The target is a homeodomain-like domain-containing protein from an unclassified Rhizobium.

Target sequence: MTSGEHPSDRVWLTPLLNRIANVAGEEAAIALGRARPGERVYIPEQVTADHWLAQVVGLEAAEKIAAAYGSMKIEIPQAIAGDKRRRAAAIADLIEKGYSTNEIVRTLGVSQNTVAEHRRRRPPADPQLKLL

Starting minibinder: SIYDRLAEKAQQLVNALQSGDKVGRQIFLNQFLEAYREVQIAEGKPVEEIKAEEMSDDEIEDLALEIYADARLKAKAEAQ

Predicted structure:
Amino acid sequence: MTSGEHPSDRVWLTPLLNRIANVAGEEAAIALGRARPGERVYIPEQVTADHWLAQVVGLEAAEKIAAAYGSMKIEIPQAIAGDKRRRAAAIADLIEKGYSTNEIVRTLGVSQNTVAEHRRRRPPADPQLKLL
Amino acid sequence: SIYDRLAEKAQQLVNALQSGDKVGRQIFLNQFLEAYREVQIAEGKPVEEIKAEEMSDDEIEDLALEIYADARLKAKAEAQ
Repeated sequence: MTSGEHPSDRVWLTPLLNRIANVAGEEAAIALGRARPGERVYIPEQVTADHWLAQVVGLEAAEKIAAAYGSMKIEIPQAIAGDKRRRAAAIADLIEKGYSTNEIVRTLGVSQNTVAEHRRRRPPADPQLKLL
Repeated sequence: SIYDRLAEKAQQLVNALQSGDKVGRQIFLNQFLEAYREVQIAEGKPVEEIKAEEMSDDEIEDLALEIYADARLKAKAEAQ
């Protein structure tokens, strides 16, 4: 199954918010991070429409978050945007795994120019073939 | 189910990491790794060797949270 969600914005997220985005969508992850930065929150097993989580991310997204993380305390990061080093590491990792530029752009929400810049800094993994 | 047990062990590990319980952390880490191995075997997958001694507590917590969510979703799918 693909992550399926197309980004509405260019986003780079901390690891926890990225997992939330995979479960409930990037908009839900961003909204959650903006609403409760730095807070340790309890995710209920089932969410009603009047629960703070549903008010923040919408009931459908809240139900998906609860399905994955119900009965768990999670810590919302202080900042929505992840470290730029983590974003660069993600680009490098996907390049090493052989993902195309378009796949990396779609997956990480980065520009094609950003990916191209990273490719210029990292020669192909098989140096024997570059003679051709 | 084995997924319910894996989720329980992941939760116990995350709780110990969040509270700074160093003794509990090691106990629940070992139980979590065992439960994860049991699930991989039951699914017929290659057993992923996790070298937890090479990981920071933050990395262990991130892994446990990821596996917690996956195990819960699998347990729910199995129950329907």

All structures and binding effects here were computed rather than measured, and they may be mistaken.

The first step swapped Q to Y at position 18 and E to N at position 66 of the binder. Q18 had rested against target R40 and hydrogen bonded to the backbone of target K73, while E66 lay against target R19. The pair was predicted to bind worse, so the starting design remained the template. No reliable pose emerged. Losing either the glutamine's hydrogen bond or the negative charge beside the arginine could have been responsible.

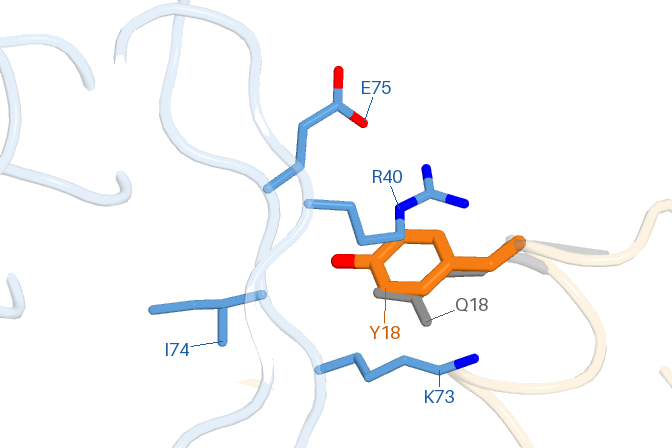
Q to Y at position 18, overlaid on the earlier pose near target R40 and K73, with the old side chain gray, the new one orange and target residues blue. The close-ups each come from a single predicted structure, whose polar contacts are dashed; the text counts only contacts that most of the models share.

Step 2 swapped Q to R at position 11, in the binder's first helix. Q11 had touched target M72 and hydrogen bonded to the backbone of target S71. This swap was expected to reduce affinity. The arginine still reached M72 but lost the hydrogen bond, suggesting that glutamine's shorter, neutral side chain suited this strand better.

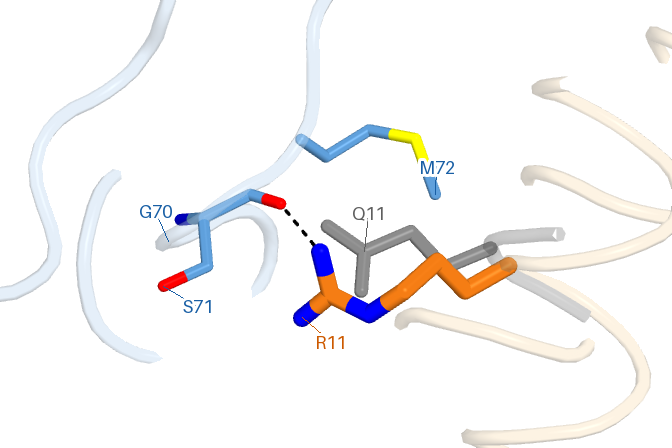
Q to R at position 11, beside target G70, S71 and M72.

Step 3 combined L to A at position 65 with Y to W at position 68, both in the binder's third helix. Each old residue had packed against target Y69 and M72. L65 also hydrogen bonded through its backbone to Y69, and Y68 to the backbone of target G70. Predicted binding was much worse, and the binder could not be placed with confidence. Alanine may have left a gap, tryptophan may have crowded the site, or both.

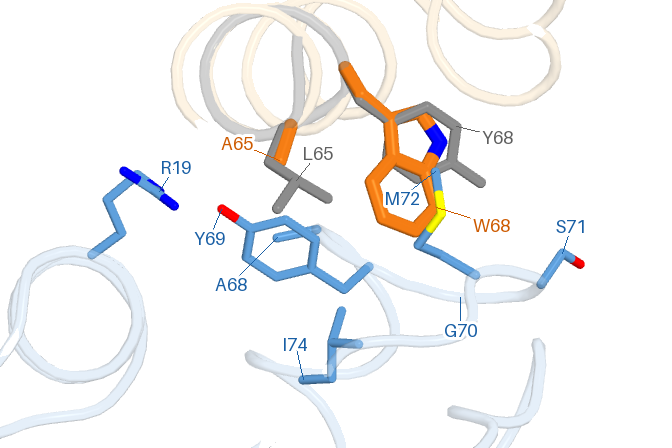
L to A at position 65 and Y to W at position 68, overlaid on the earlier pose near target Y69 and M72.

Step 4 changed only Y to L at position 68, replacing the ring that sat against target Y69 and M72 and bonded to G70. The variant was predicted to bind worse. Its pose was uncertain, but leucine plausibly offered neither the reach nor the flat face of an aromatic ring.

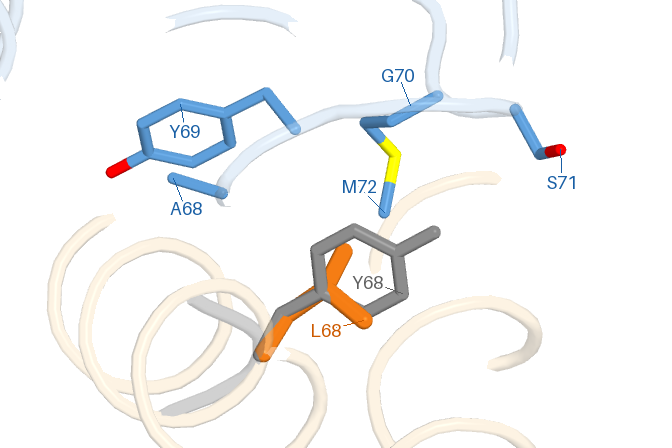
Y to L at position 68, overlaid on the earlier pose near target Y69, G70 and M72.

Step 5 paired D to E at position 62 with D to V at position 70. D62 had formed a salt bridge with target R19, and D70 had no consistent target contact. Together they were expected to enhance affinity, and this design became the template. E62 now lay against target P15, V70 still had no lasting contact, and binder L65 stopped packing against target Y69. Binder E66 formed a salt bridge with R19 in this design. The longer glutamate may have fitted better, or removing a charge from an acidic stretch may have steadied the helix, but neither swap was tested alone.

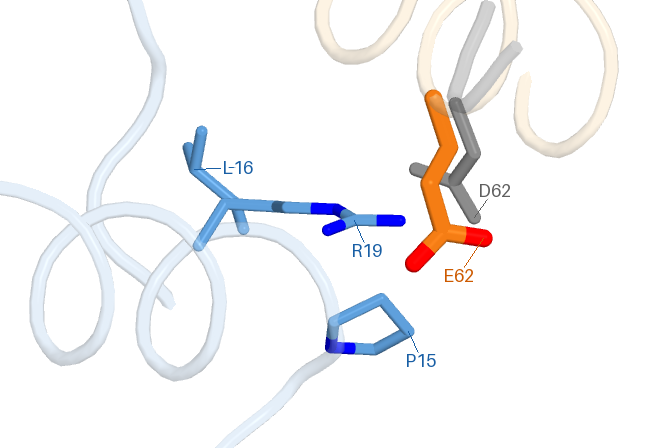
D to E at position 62, beside target P15, L16 and R19.

In step 6, E to R at position 62 came with L to A at position 65. E62 had been touching target P15, and L65 target M72. The result was predicted to bind much worse and had no dependable pose. A positive charge near target R19 could have been repelled, and alanine would cover less of the methionine.

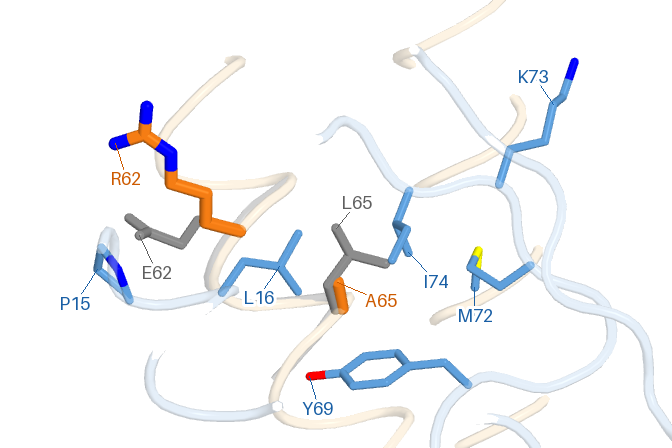
E to R at position 62 and L to A at position 65, overlaid on the earlier pose near target P15 and M72.

Step 7 swapped E to P at position 66, where the glutamate both leaned on target R19 and paired with its charge. A large reduction in affinity was expected. The model found no convincing placement. Proline cannot form the salt bridge and lacks the backbone NH that a helix needs, so it probably disturbed neighboring contacts too.

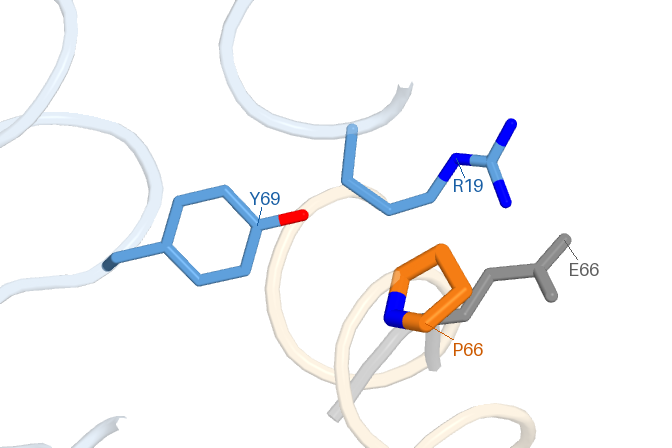
E to P at position 66, beside target R19 and Y69.

Step 8 replaced the same partner of target R19, this time with E to D at position 66. The design was predicted to bind better and became the template. D66 kept the salt bridge without packing against the arginine, and binder A69 gained contact with R19. The shorter acid may have held the arginine where it could settle against the helix.

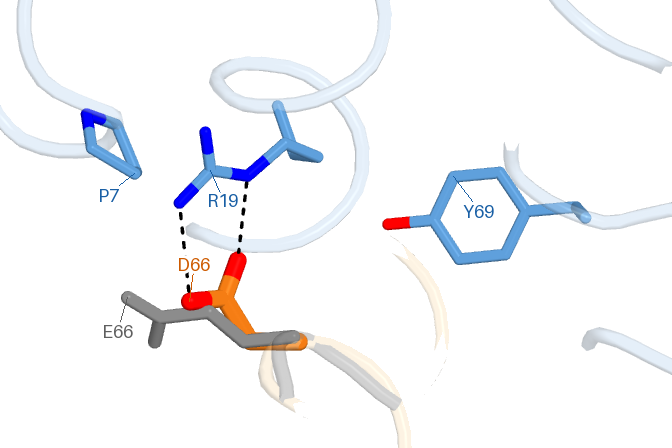
E to D at position 66, beside target P7, R19 and Y69.

Step 9 swapped Y to F at position 68, removing the hydroxyl from the residue that contacted target Y69, G70 and M72. Predicted affinity was about unchanged, and the template kept its tyrosine. F68 held on to Y69 and M72 but lost the hydrogen bond to G70. Elsewhere, binder Q11 gained a hydrogen bond to target S71, and binder K76 lost its salt bridge with target E45. Taken with the leucine result, this suggested that the ring mattered more than the hydroxyl.

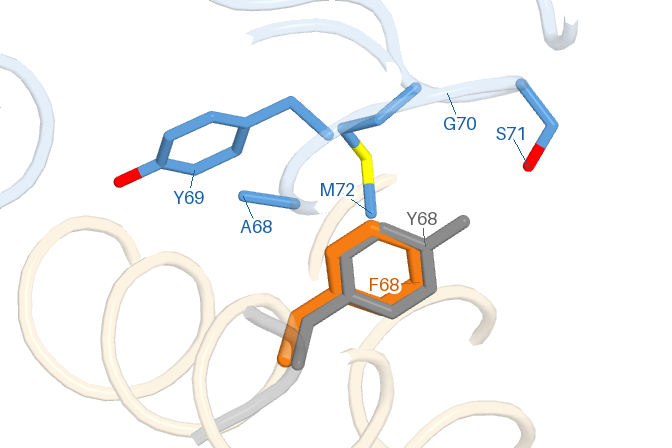
Y to F at position 68, beside target Y69, G70 and M72.

Step 10 swapped V to W at position 70, where the valine only grazed target R19. This was expected to reduce affinity. The tryptophan made no consistent contact with the target, so the contacts offered no clear explanation.

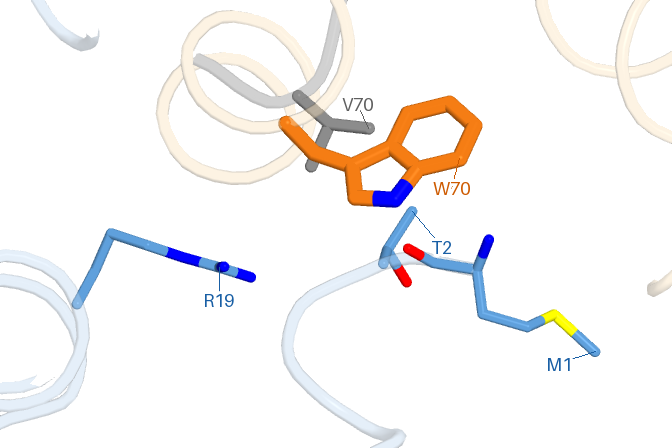
V to W at position 70, with target M1, T2 and R19.

Step 11 combined E to Q at position 62 with A to V at position 69. E62 had rested on target P15, while A69 nestled against target R19, A68 and Y69. Binding was predicted to be much worse, with no trustworthy pose. Branched valine may have been too bulky for that space, although the lost charge at position 62 could also have contributed.

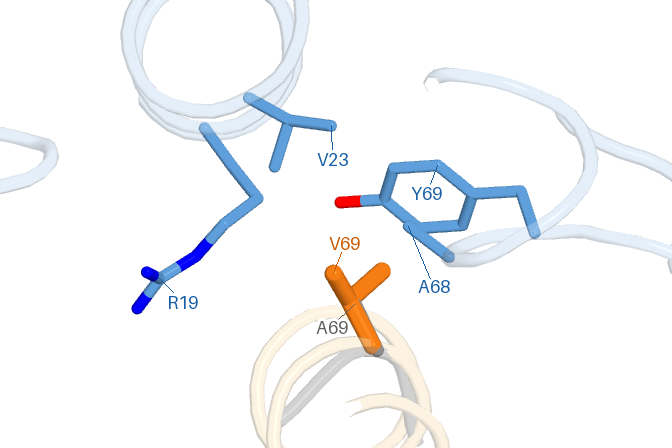
A to V at position 69, overlaid on the earlier pose near target R19, V23, A68 and Y69.

Step 12 made a single swap, A to S at position 69, in that same space between target R19, A68 and Y69. It was expected to reduce affinity sharply. Serine still touched A68 and Y69 but no longer R19. Since it is barely larger than alanine, the likely cost was putting a hydroxyl in a snug, largely nonpolar spot, perhaps along with a less stable helix.

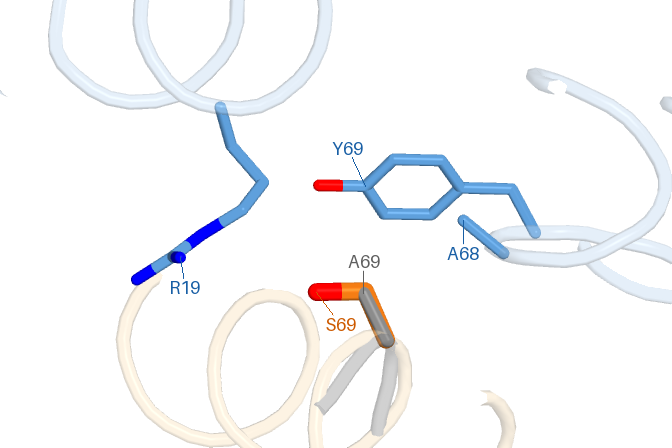
A to S at position 69, beside target R19, A68 and Y69.

Step 13 paired A to E at position 69 with K to M at position 76. A69 had been tucked against target R19, A68 and Y69, and K76 had touched target A67 and formed a salt bridge with target E45. The variant was predicted to bind much worse, and its position on the target was unresolved. Glutamate was probably too large and polar for the alanine's place, even with an arginine nearby. Methionine also ruled out the salt bridge, so the blame could not be divided.

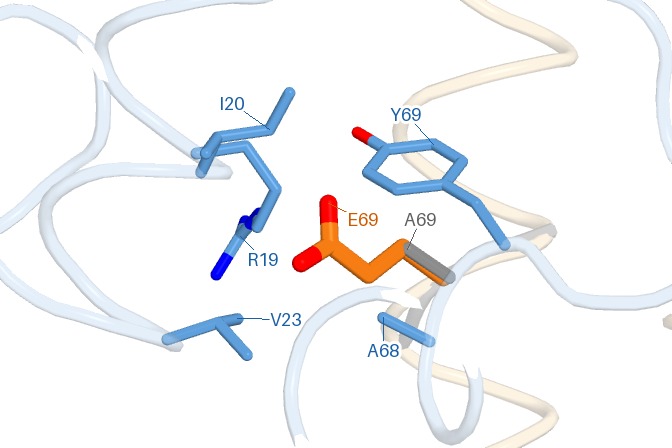
A to E at position 69, overlaid on the earlier pose near target R19, V23, A68 and Y69.

In step 14, E to A at position 62 accompanied D to W at position 66. These acids had contacted target P15 and R19, respectively. Expected affinity fell steeply, and the binder shifted. A62 only brushed target D9 and P15, and W66 only brushed target R19 and Y69. In the first helix, Q11 traded its backbone hydrogen bond from target S71 to K73, while Q18 left target R40 and K73 for E75. Losing both acids and adding bulk apparently moved the binder along the target's strand.

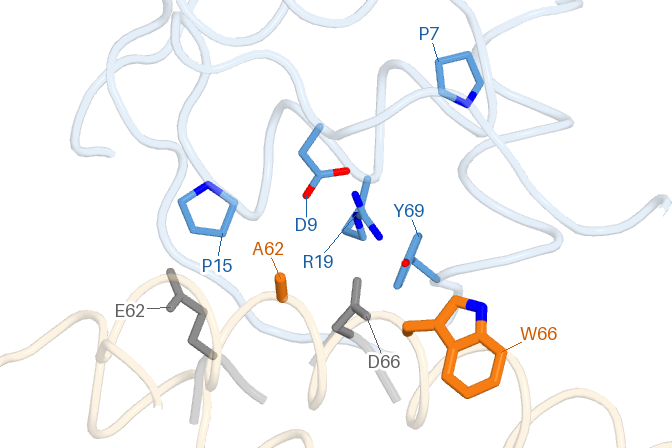
E to A at position 62 and D to W at position 66, beside target D9, P15, R19 and Y69.

Step 15 swapped N to R at position 15, where the binder's asparagine had only fleeting contact with target M72. It was predicted to bind worse. The arginine did add a hydrogen bond to the backbone of target S71, so the contacts alone did not account for the decline. Pinning down a long, flexible side chain may have cost more than the bond returned.

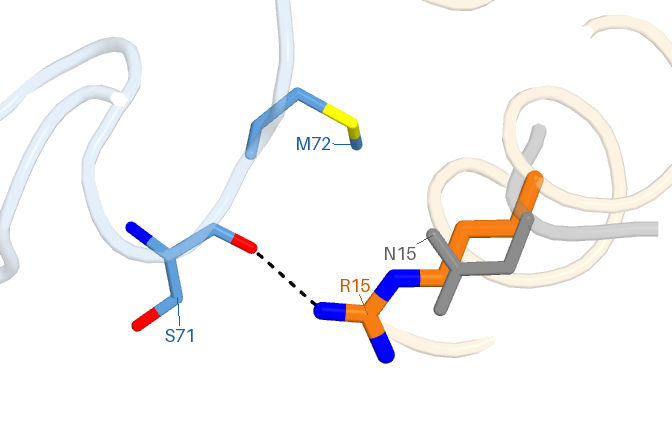
N to R at position 15, beside target S71 and M72.

Step 16 combined E to P at position 62 with L to H at position 65, replacing residues that lay on target P15 and M72, respectively. The pair was expected to reduce affinity greatly, and no pose was well supported. Proline could have distorted the helix, and the more polar histidine was probably a poorer partner for methionine.

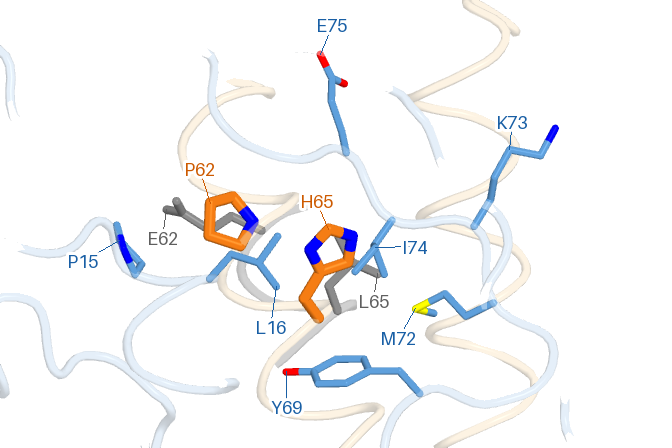
E to P at position 62 and L to H at position 65, beside target P15, Y69 and M72.

Step 17 paired Q to W at position 11 with E to T at position 62. Q11 had bonded to the backbone of target S71 and touched M72, while E62 lay against target P15. The prediction was for much worse binding, again without a reliable placement. Tryptophan may have been too big beside the strand, and threonine lacked glutamate's length and charge. Either could explain the result.

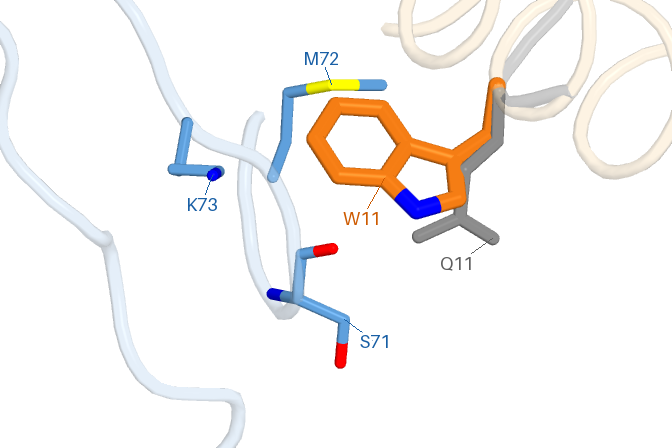
Q to W at position 11, overlaid on the earlier pose near target S71, M72 and K73.

Step 18 swapped Y to N at position 68, where the tyrosine packed against target Y69 and M72 and bonded to G70. This was predicted to bind much worse. Asparagine scarcely reached target A68 and M72. Binder A69 also lost contact with target R19, and binder K76 its salt bridge with target E45, suggesting that the ring had helped seat the whole helix.

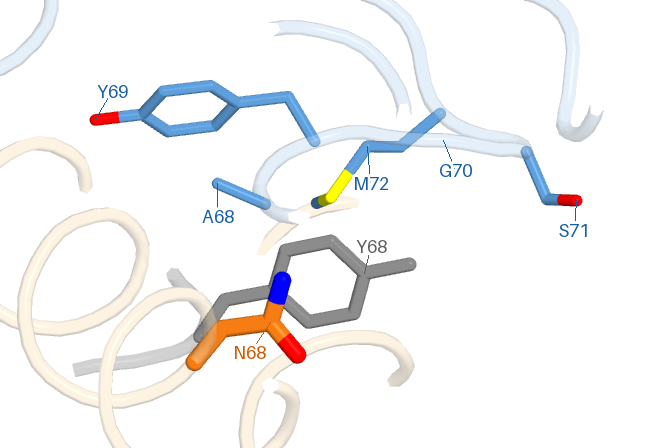
Y to N at position 68, beside target A68, Y69, G70 and M72.

The best design overall was the template from step 8, carrying D to E at position 62, E to D at position 66 and D to V at position 70. It was predicted to bind much better than the start, with a confidently modelled interface.

Final minibinder: SIYDRLAEKAQQLVNALQSGDKVGRQIFLNQFLEAYREVQIAEGKPVEEIKAEEMSDDEIEELALDIYAVARLKAKAEAQ

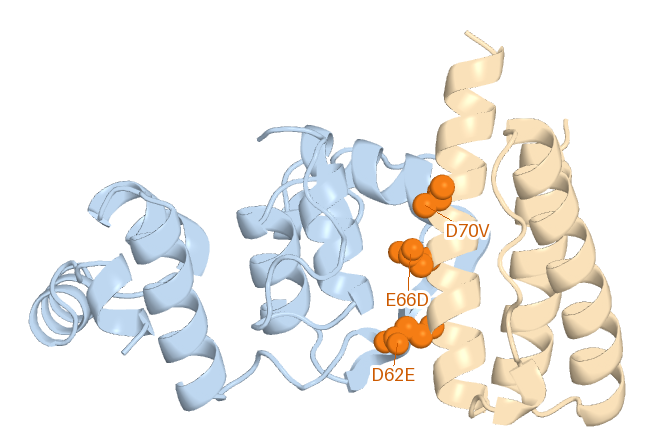
The final complex, with the target pale blue, the binder pale orange and the side chains that differ from the start shown as orange spheres.

The predictions favored a binder that covered target Y69 and M72 with nonpolar side chains and offered an acid to target R19. On the binder, that meant Y or F at position 68, small nonpolar A at position 69, and D over E at position 66. Q at position 11 was preferred to R beside the target's strand. E62, L65 and Q18 also looked worth keeping, though they were only ever changed alongside other swaps.

Binder V14 added packing on target M72. Further along the third helix, R72 paired with target E45 and hydrogen bonded to the backbone of A66 through A68, L73 covered target A67 and A68, and K76 also reached E45. None of these binder residues was varied alone, so their importance rested on the modelled contacts.

The predictions argued against losing the ring at position 68, enlarging position 69 or making it polar, and putting proline in the contact helix. They also disfavored extra bulk at the margins, as with R at position 15 or W at position 70.